User: The target is acetyl-CoA carboxylase biotin carboxyl carrier protein subunit from Candidatus Verstraetearchaeota.

Target sequence: MLSPITTVRSTTTATPVSTPTGVSGIPGSTTEVGGVIKAAMPGTVMSIKVKVGDVVKEGDVVLTLETMKMENPIKANKGGKIKEIKVQPGKFVNVGDPLIVIE

Starting antibody Fv, with heavy (HC) and light (LC) chains each numbered sequentially: VH: EVQLVESGGGLVKPGGSLKLSCTASGFTFSSSFMSWVRQTPEKRLEWVAFIIPDGSQTYYPDTVKGRFTISRDNAENTLYLQMSSLKSEDTAIYYCARTHRTPFDYWGLGTTLTVSS VL: DIQMTQSPSSLSASLGGRVTITCKASQDISKDLAWYQHKPGKGPRLLIHYASKLQPGIPSRFSGSGSGRDYSFSISNLEPEDVATYYCLQNYRGYSFGAGTKLELK

Structure prediction before any mutation:
């Protein structure tokens, strides 16, 4: 069997996603229920800067996304522990697609 | 039209080394994610290497990590796979594959590596 | 990591008929599932990505569905050019292919 991959996604135990309801109409904002970082624009994941279990602060870069040929940092929307990484480098995402879950 | 042309396959003894090349045309190579995927004699497909567009990040499965190195020359529209410490299990047809919005959306015709005593 | 169990390993069907191939992932892959056609002497051809989205230029007689761990791929109105081996791929975490399904015509 092929064993995929050495991305940060594959080195940790997967846990169930906790996806609290967010403030209406503001994806990725820092709210009590906003622990899910979502894509604000269509783009392709370039690199992932964290692994499951890492503790981050609001504003820490967690991944980079290429949009319109520019690599843009995507930042944590709250402090906490990385619970799940839902993407990998090379994945194309659309607006609203979940990227990373912080608990 | 998108074209990917692999070359450099051959017969190598166990423990040996070989470098594969893949030339690309018909798309903006420097904007694409690139991979090597191999087909074993048993007809299984196995991903073996992945590189992001600017070449600064590379990824491998555990089966080849430390033995294979993917690289790219964006000025020459060429992808490489340097293989060392080759094993009989590495015998396969090696494909160059592109990812642009969708996974492995174009593949070459492949180049064959045989590792045999 | 993620294992893909593809069934059946081979199929024989008549022109104009319909076939279905399945892939089951060892864990939820959130529809990050693609289907490829592979003919001898050629590279694989991407048919479907994200479980059900047809690539440009692929005939609508090819279809895919599924979610979670369970995915299906169907070809209707079989034609001679459909003789090939078909593979699923998960791209949720790394890359894993199913073992393939060889399709032959009766």
């Amino acid at each position: 069997m092929l064993s995929p991959i050495t991305t940060v996604r594959s080195t940790t135990t997967a846990t169930p996603v906790s996806t609290p309801t967010g403030v209406s109409g503001i994806p990725g904002s820092t709210t009590e229920v906003g622990g899910v970082i979502k894509a604000a624009m269509p783009g392709t994941v370039m690199s992932i800067k964290v692994k499951v279990g890492d503790v981050v602060k609001e504003g820490d870069v967690v991944l980079t996304l290429e949009t319109m040929k520019m690599e843009n940092p995507i930042k944590a929307n709250k402090g906490g522990k990385i619970k799940e990484i839902k993407v990998q480098p090379g994945k194309f995402v659309n607006v609203g697609d979940p990227l990373i879950v912080i608990e | 039209e998108v074209q990917l042309v692999e070359s450099g396959g051959g017969l190598v003894k166990p423990g040996g080394s070989l470098k594969l090349s893949c030339t690309a045309s018909g798309f903006t190579f420097s904007s694409s994610f690139m991979s090597w995927v191999r087909q074993t004699p048993e007809k299984r497909l196995e991903w073996v290497a992945f590189i992001i567009p600017d070449g600064s990040q590379t990824y491998y499965p555990d089966t080849v990590k430390g033995r294979f190195t993917i690289s790219r020359d964006n000025a020459e529209n060429t992808l490489y796979l340097q293989m060392s410490s080759l094993k009989s299990e590495d015998t396969a047809i090696y494909y160059c594959a592109r990812t642009h919005r969708t996974p492995f959306d174009y593949w070459g015709l492949g180049t064959t590596l045989t590792v045999s005593s | 990591d993620i294992q893909m169990t593809q069934s059946p390993s081979s199929l024989s069907a008549s022109l104009g008929g319909r076939v279905t191939i399945t892939c089951k992932a060892s864990q939820d892959i959130s529809k990050d599932l693609a289907w490829y056609q592979h003919k001898p002497g050629k590279g694989p051809r991407l048919l479907i990505h994200y479980a059900s989205k047809l690539q440009p230029g692929i005939p609508s007689r090819f279809s895919g569905s599924g979610s979670g761990r369970d995915y299906s791929f169907s070809i209707s109105n079989l034609e001679p050019e459909d003789v090939a081996t078909y593979y699923c791929l998960q791209n949720y975490r790394g890359y894993s292919f199913g073992a393939g399904t060889k399709l032959e015509l009766k």

Reply: The structures and binding outcomes here all come from computation, not measurement.

User: The first candidate changes HC Phe50 to Tyr and LC Gly94 to Phe. Phe50 rests on target Pro89, and Gly94 makes a backbone hydrogen bond with target Gln88. What happens?

Reply: The predicted effect is strongly negative, and the starting design remains the reference. No reliable pose emerges. Both substitutions add bulk near adjacent target residues, so crowding is plausible, but either could be responsible.

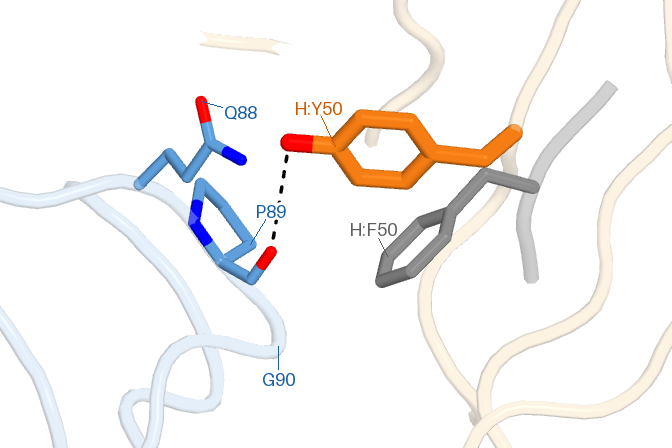
HC Phe50 to Tyr near target Gln88, Pro89 and Gly90, with the old side chain gray, the new one orange and target residues blue. These views use one predicted model apiece and draw its polar contacts as dashes; some don't hold up in repeat predictions, and the text doesn't count them.

User: What about LC Asp32 to Gly with LC Arg93 to Ser? Asp32 forms a salt bridge with target Lys91, while Arg93 grazes target Gln88.

Reply: This is expected to hurt, so the reference stands. The binding position becomes uncertain. Glycine cannot form the salt bridge, a likely cost, though the serine may also contribute.

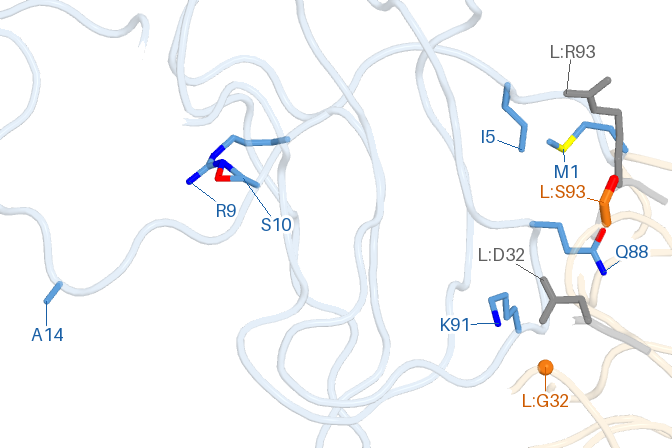
LC Asp32 to Gly and LC Arg93 to Ser, with target residues including Gln88 and Lys91.

User: And HC Ile52 to Phe with LC Asn91 to Asp? Ile52 just reaches target Met46 and Pro89, and Asn91 has a backbone hydrogen bond with target Gln88.

Reply: The modelled interface improves, making this the reference. Phe52 lies against Met46 and Pro89, and Asp91 keeps the bond. The pose shifts: LC Tyr92 settles against target Lys86, HC Asp54 escapes the like charge of target Glu71, and HC Tyr59 loosens from Pro89. The larger ring probably fills nonpolar space better, although the substitutions share the credit.

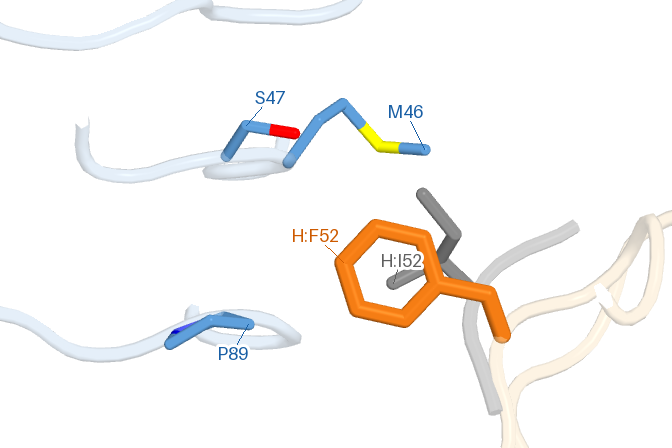
HC Ile52 to Phe beside target Met46, Ser47 and Pro89.

User: How does LC Gly94 to Leu fare alone, given glycine's backbone bond with target Gln88?

Reply: It is expected to help, and leucine joins the reference. The bond persists, and HC Phe33 gains contact with target Pro89. Leucine may steady the loop by restricting its backbone, but the contacts do not establish that.

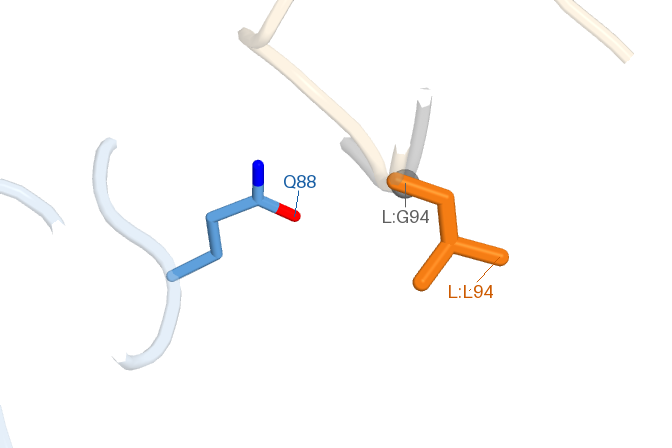
LC Gly94 to Leu beside target Gln88.

User: Next is HC Gln57 to Ser with LC Arg93 to Val. Gln57 now hydrogen-bonds to target Ser47, and Arg93 brushes target Gln88.

Reply: The modelled interface deteriorates sharply, and neither is kept. In a shifted pose, Ser57 has no lasting contact, Val93 still brushes Gln88, and LC Asp32 presses against target Lys91. Serine is probably too short to reach Ser47, though valine's share is unknown.

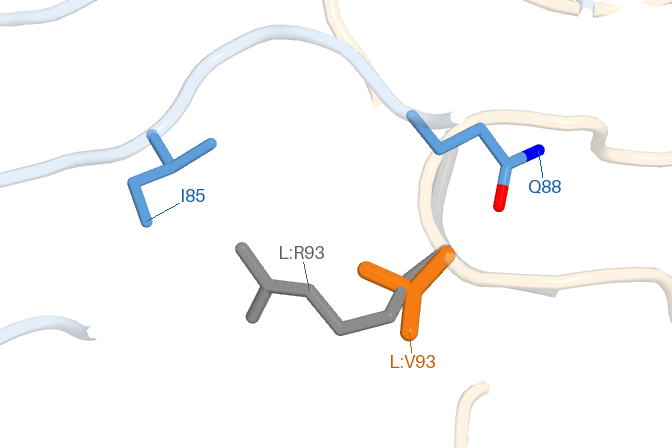
LC Arg93 to Val near target Ile85 and Gln88.

User: What of HC Phe52 to Leu with LC Tyr92 to Asn? Phe52 covers target Met46 and Pro89, while Tyr92 hydrogen-bonds to target Glu84 and leans on target Lys86.

Reply: The predicted effect is heavily negative, leaving the reference unchanged. The binder moves, Leu52 holds only Pro89, and Asn92 merely skims target Gln88. HC Gln57 also loses its bond to target Ser47. Replacing both rings likely removes too much packing surface.

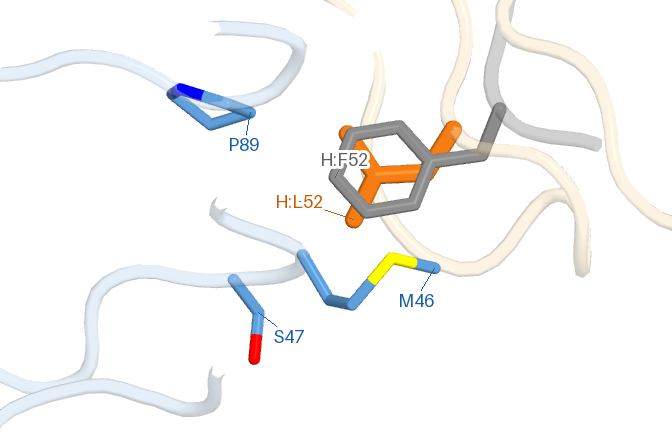
HC Phe52 to Leu beside target Met46, Ser47 and Pro89.

User: Suppose we change HC Gln57 to Glu and LC Tyr92 to Phe. Gln57 bonds to target Ser47, and Tyr92 contacts target Glu84 and Lys86.

Reply: Here the predicted effect is positive, and both enter the reference. Glu57 keeps the hydrogen bond, while Phe92 stays against Lys86 but gives up Glu84. The tyrosine hydroxyl thus seems dispensable. A carboxylate may accept serine's hydrogen bond more strongly, but the gain cannot be assigned to either substitution.

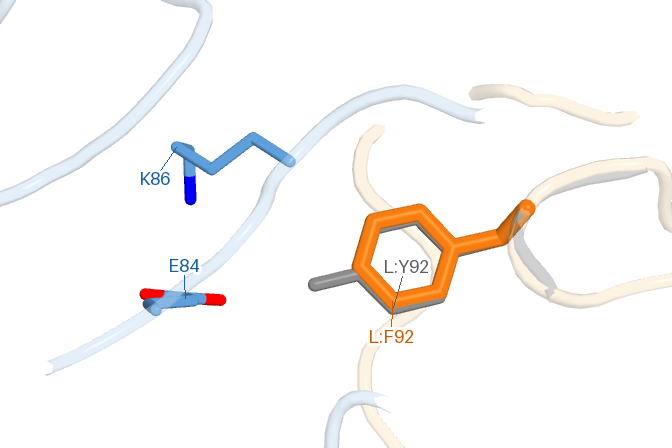
LC Tyr92 to Phe near target Glu84 and Lys86, with the old binder laid onto the new pose.

User: What about HC Arg101 to His with LC Arg93 to Ser? Arg101 lies against target Phe92, and Arg93 lightly touches target Gln88.

Reply: The pair is expected to hurt and is dropped. The pose shifts, yet both new residues keep the same partners, so the contacts leave the result unexplained. Arginine may suit the target's aromatic ring better than the shorter, mostly neutral histidine.

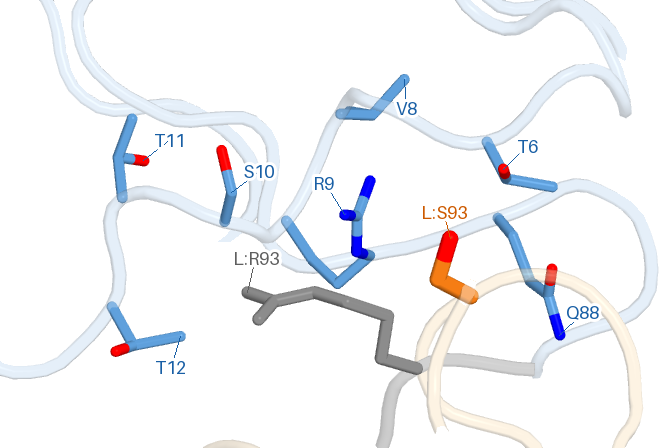
LC Arg93 to Ser, with target Gln88 and residues including Thr6 and Arg9.

User: The next candidate has HC Phe33 to Pro and LC Leu94 to Tyr. Phe33 spans target Thr44, Met46, Pro89 and Gly90, and Leu94 has the backbone bond with target Gln88.

Reply: The modelled interface deteriorates badly, so the reference holds. No dependable pose is found. Proline removes a broad aromatic surface and may distort the loop, while tyrosine could be too bulky at LC position 94.

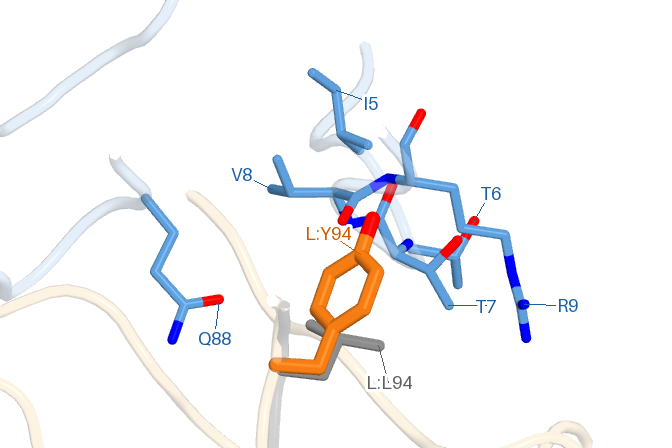
LC Leu94 to Tyr near target Thr7 and Gln88, with the variant laid onto the earlier pose.

User: And HC Phe33 to Met with HC Pro53 to Gly? Phe33 covers that same patch, and Pro53 sits against target Met46.

Reply: This is expected to hurt greatly, and neither carries forward. The binder's placement is again unresolved. Both substitutions trade rigid residues for flexible ones, which may undo the fit around Met46.

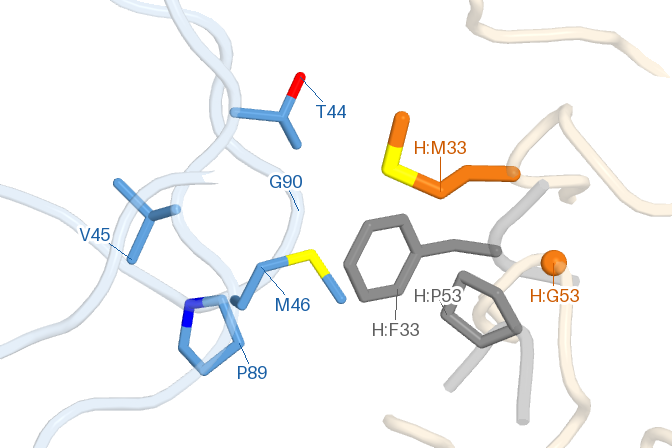
HC Phe33 to Met and HC Pro53 to Gly, with target Thr44, Met46, Pro89 and Gly90.

User: What happens with HC Tyr59 to Asp and LC Leu94 to Asp? Tyr59 only grazes target Pro89, and Leu94 bonds to target Gln88 through the backbone.

Reply: The predicted effect is roughly neutral, and the reference stays. The pose shifts and Asp59 has no persistent contact, but Asp94 keeps the bond. That suggests the bond does not require leucine and that Tyr59 contributes little here, unless opposing effects cancel.

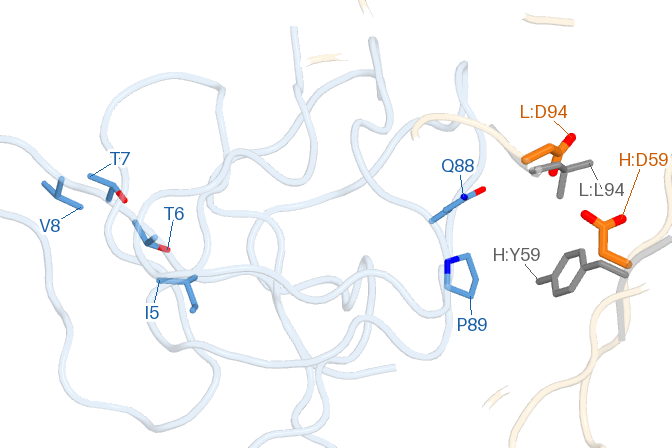
HC Tyr59 to Asp and LC Leu94 to Asp, with target residues including Gln88 and Pro89.

User: How about LC Phe92 to Arg alone? The ring currently rests on target Lys86.

Reply: The predicted effect is severely negative, so phenylalanine stays. No convincing pose remains. A ring can lie along lysine's hydrocarbon stem, whereas arginine brings a positive charge that Lys86 probably repels.

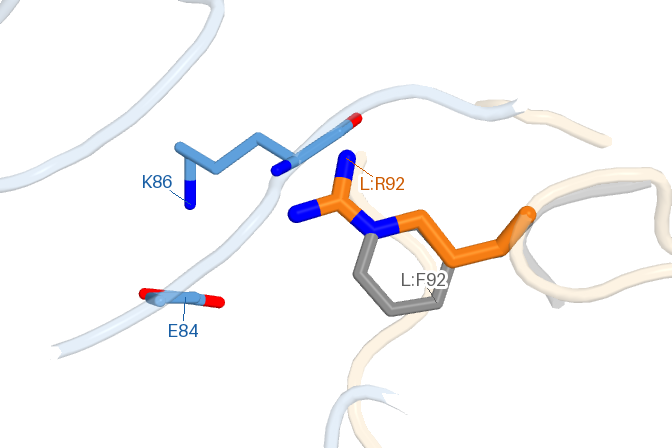
LC Phe92 to Arg near target Glu84 and Lys86, with the variant laid onto the earlier pose.

User: Consider HC Thr99 to Gln with LC Ser30 to Asp. Thr99 makes faint contact with target Gly90, as Ser30 does with target Lys86.

Reply: The modelled interface improves, and this becomes the reference. With a shift in pose, Gln99 hydrogen-bonds to the backbone of Gly90, while Asp30 has no stable partner. Glutamine's longer reach is a plausible explanation, though aspartate could contribute through longer-range attraction to target lysines.

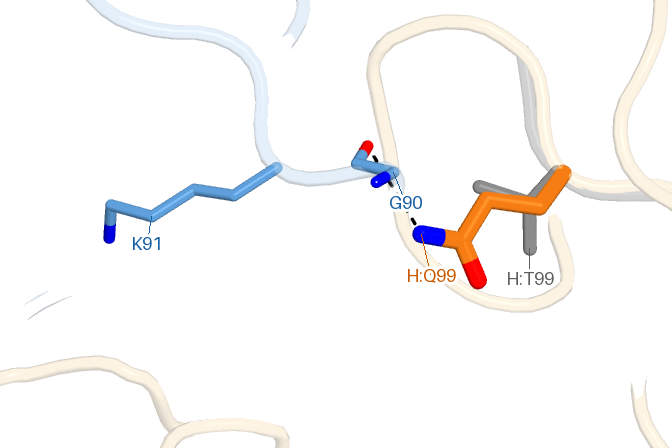
HC Thr99 to Gln near target Gly90 and Lys91, with the old binder laid onto the new pose.

User: What about HC Phe52 to Ile with LC Asp30 to Leu? Phe52 now meets target Met46, Ser47 and Pro89, and Asp30 has no regular contact.

Reply: These are expected to hurt considerably, and both are discarded. The pose moves, Ile52 scarcely reaches Met46 and Pro89, and HC Glu57 loses its bond to Ser47. Leu30 finds no lasting partner either. The same bond disappears in the Leu52 candidate, suggesting that the ring helps position its neighbor.

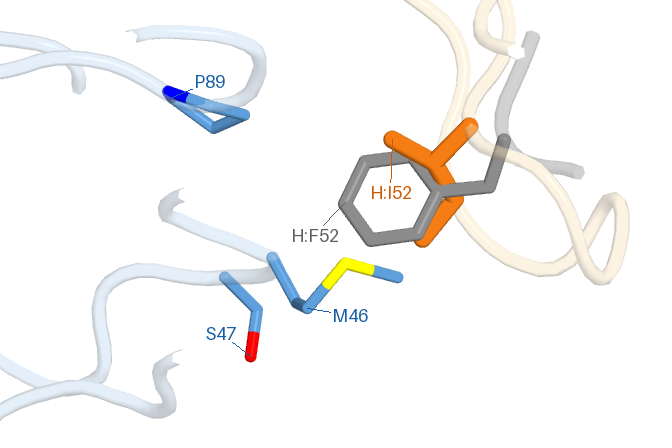
HC Phe52 to Ile beside target Met46, Ser47 and Pro89.

User: And LC Phe92 to Leu with LC Arg93 to Gly? In this reference Phe92 skims target Lys86 and Gln88, and Arg93 skims target Thr7 and Gln88.

Reply: The modelled interface deteriorates, so the reference is retained. In the altered pose Leu92 sits more closely against Lys86, while Gly93 keeps only a light touch on Gln88. These contacts do not explain the decline, but glycine may make the loop too flexible.

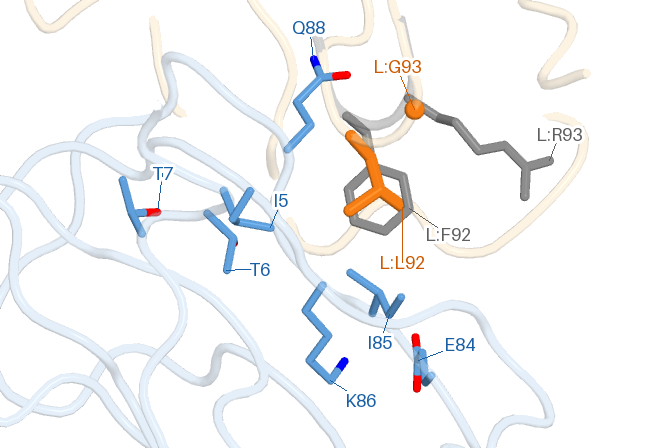
LC Phe92 to Leu and LC Arg93 to Gly, with target residues including Thr7, Lys86 and Gln88.

User: What of HC Arg101 to Leu with LC Leu94 to His? Arg101 leans on target Phe92, while Leu94 now lies against target Leu2 and keeps its backbone bond with target Gln88.

Reply: The predicted effect is negative, and neither is adopted. Leu101 still contacts Phe92, and His94 keeps the bond but loses Leu2. The cost could come from that lost packing or from removing arginine's attraction to the aromatic ring.

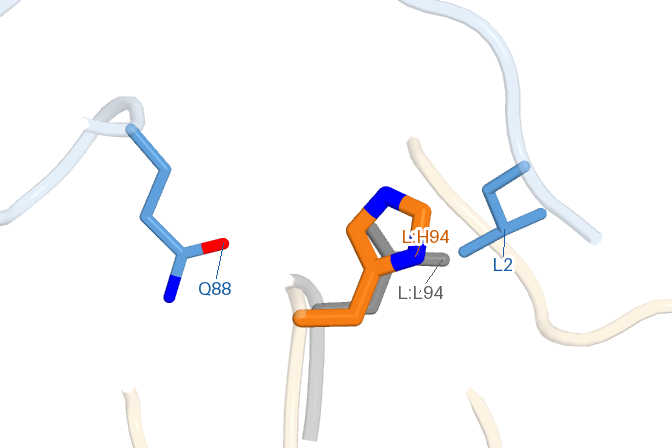
LC Leu94 to His near target Leu2 and Gln88.

User: Which design comes out best, and what does this target want?

Reply: The best carries HC Ile52 to Phe, Gln57 to Glu and Thr99 to Gln, plus LC Ser30 to Asp, Asn91 to Asp, Tyr92 to Phe and Gly94 to Leu. Its modelled interface improves greatly over the start and is predicted with confidence.

Final sequence: VH: EVQLVESGGGLVKPGGSLKLSCTASGFTFSSSFMSWVRQTPEKRLEWVAFIFPDGSETYYPDTVKGRFTISRDNAENTLYLQMSSLKSEDTAIYYCARQHRTPFDYWGLGTTLTVSS VL: DIQMTQSPSSLSASLGGRVTITCKASQDIDKDLAWYQHKPGKGPRLLIHYASKLQPGIPSRFSGSGSGRDYSFSISNLEPEDVATYYCLQDFRLYSFGAGTKLELK

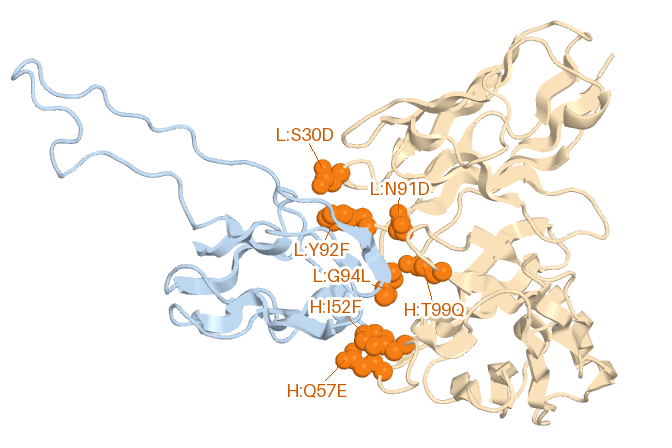
The final complex, with the target pale blue, the binder pale orange and side chains that differ from the start as orange spheres.

The predictions favor rigid, nonpolar coverage of the target's Thr44 to Ser47 strand and neighboring Pro89 and Gly90, supplied by HC Phe33, Phe50, Phe52 and Pro53. Around that core they favor polar side chains with enough reach: HC Glu57 to target Ser47, HC Gln99 to the target Gly90 backbone, and LC Asp32 to target Lys91. HC Arg101 lies on target Phe92.

LC Asp91 and Leu94 hold target Gln88 through backbone hydrogen bonds, with leucine favored over glycine at 94. LC position 92 appears best served by an uncharged ring near target Lys86. At the edge, LC Leu94 and HC Tyr59 meet target Leu2, and HC framework residues Asp62 and Lys65 meet target Met1, though the value of these contacts is less certain.

The predictions argue most directly against arginine at LC 92. More tentatively, because these substitutions come in pairs, they disfavor losing the rings at HC 33 and 52, shortening HC 57, removing LC Asp32, placing a ring at LC 94, and replacing HC Arg101 or LC Arg93.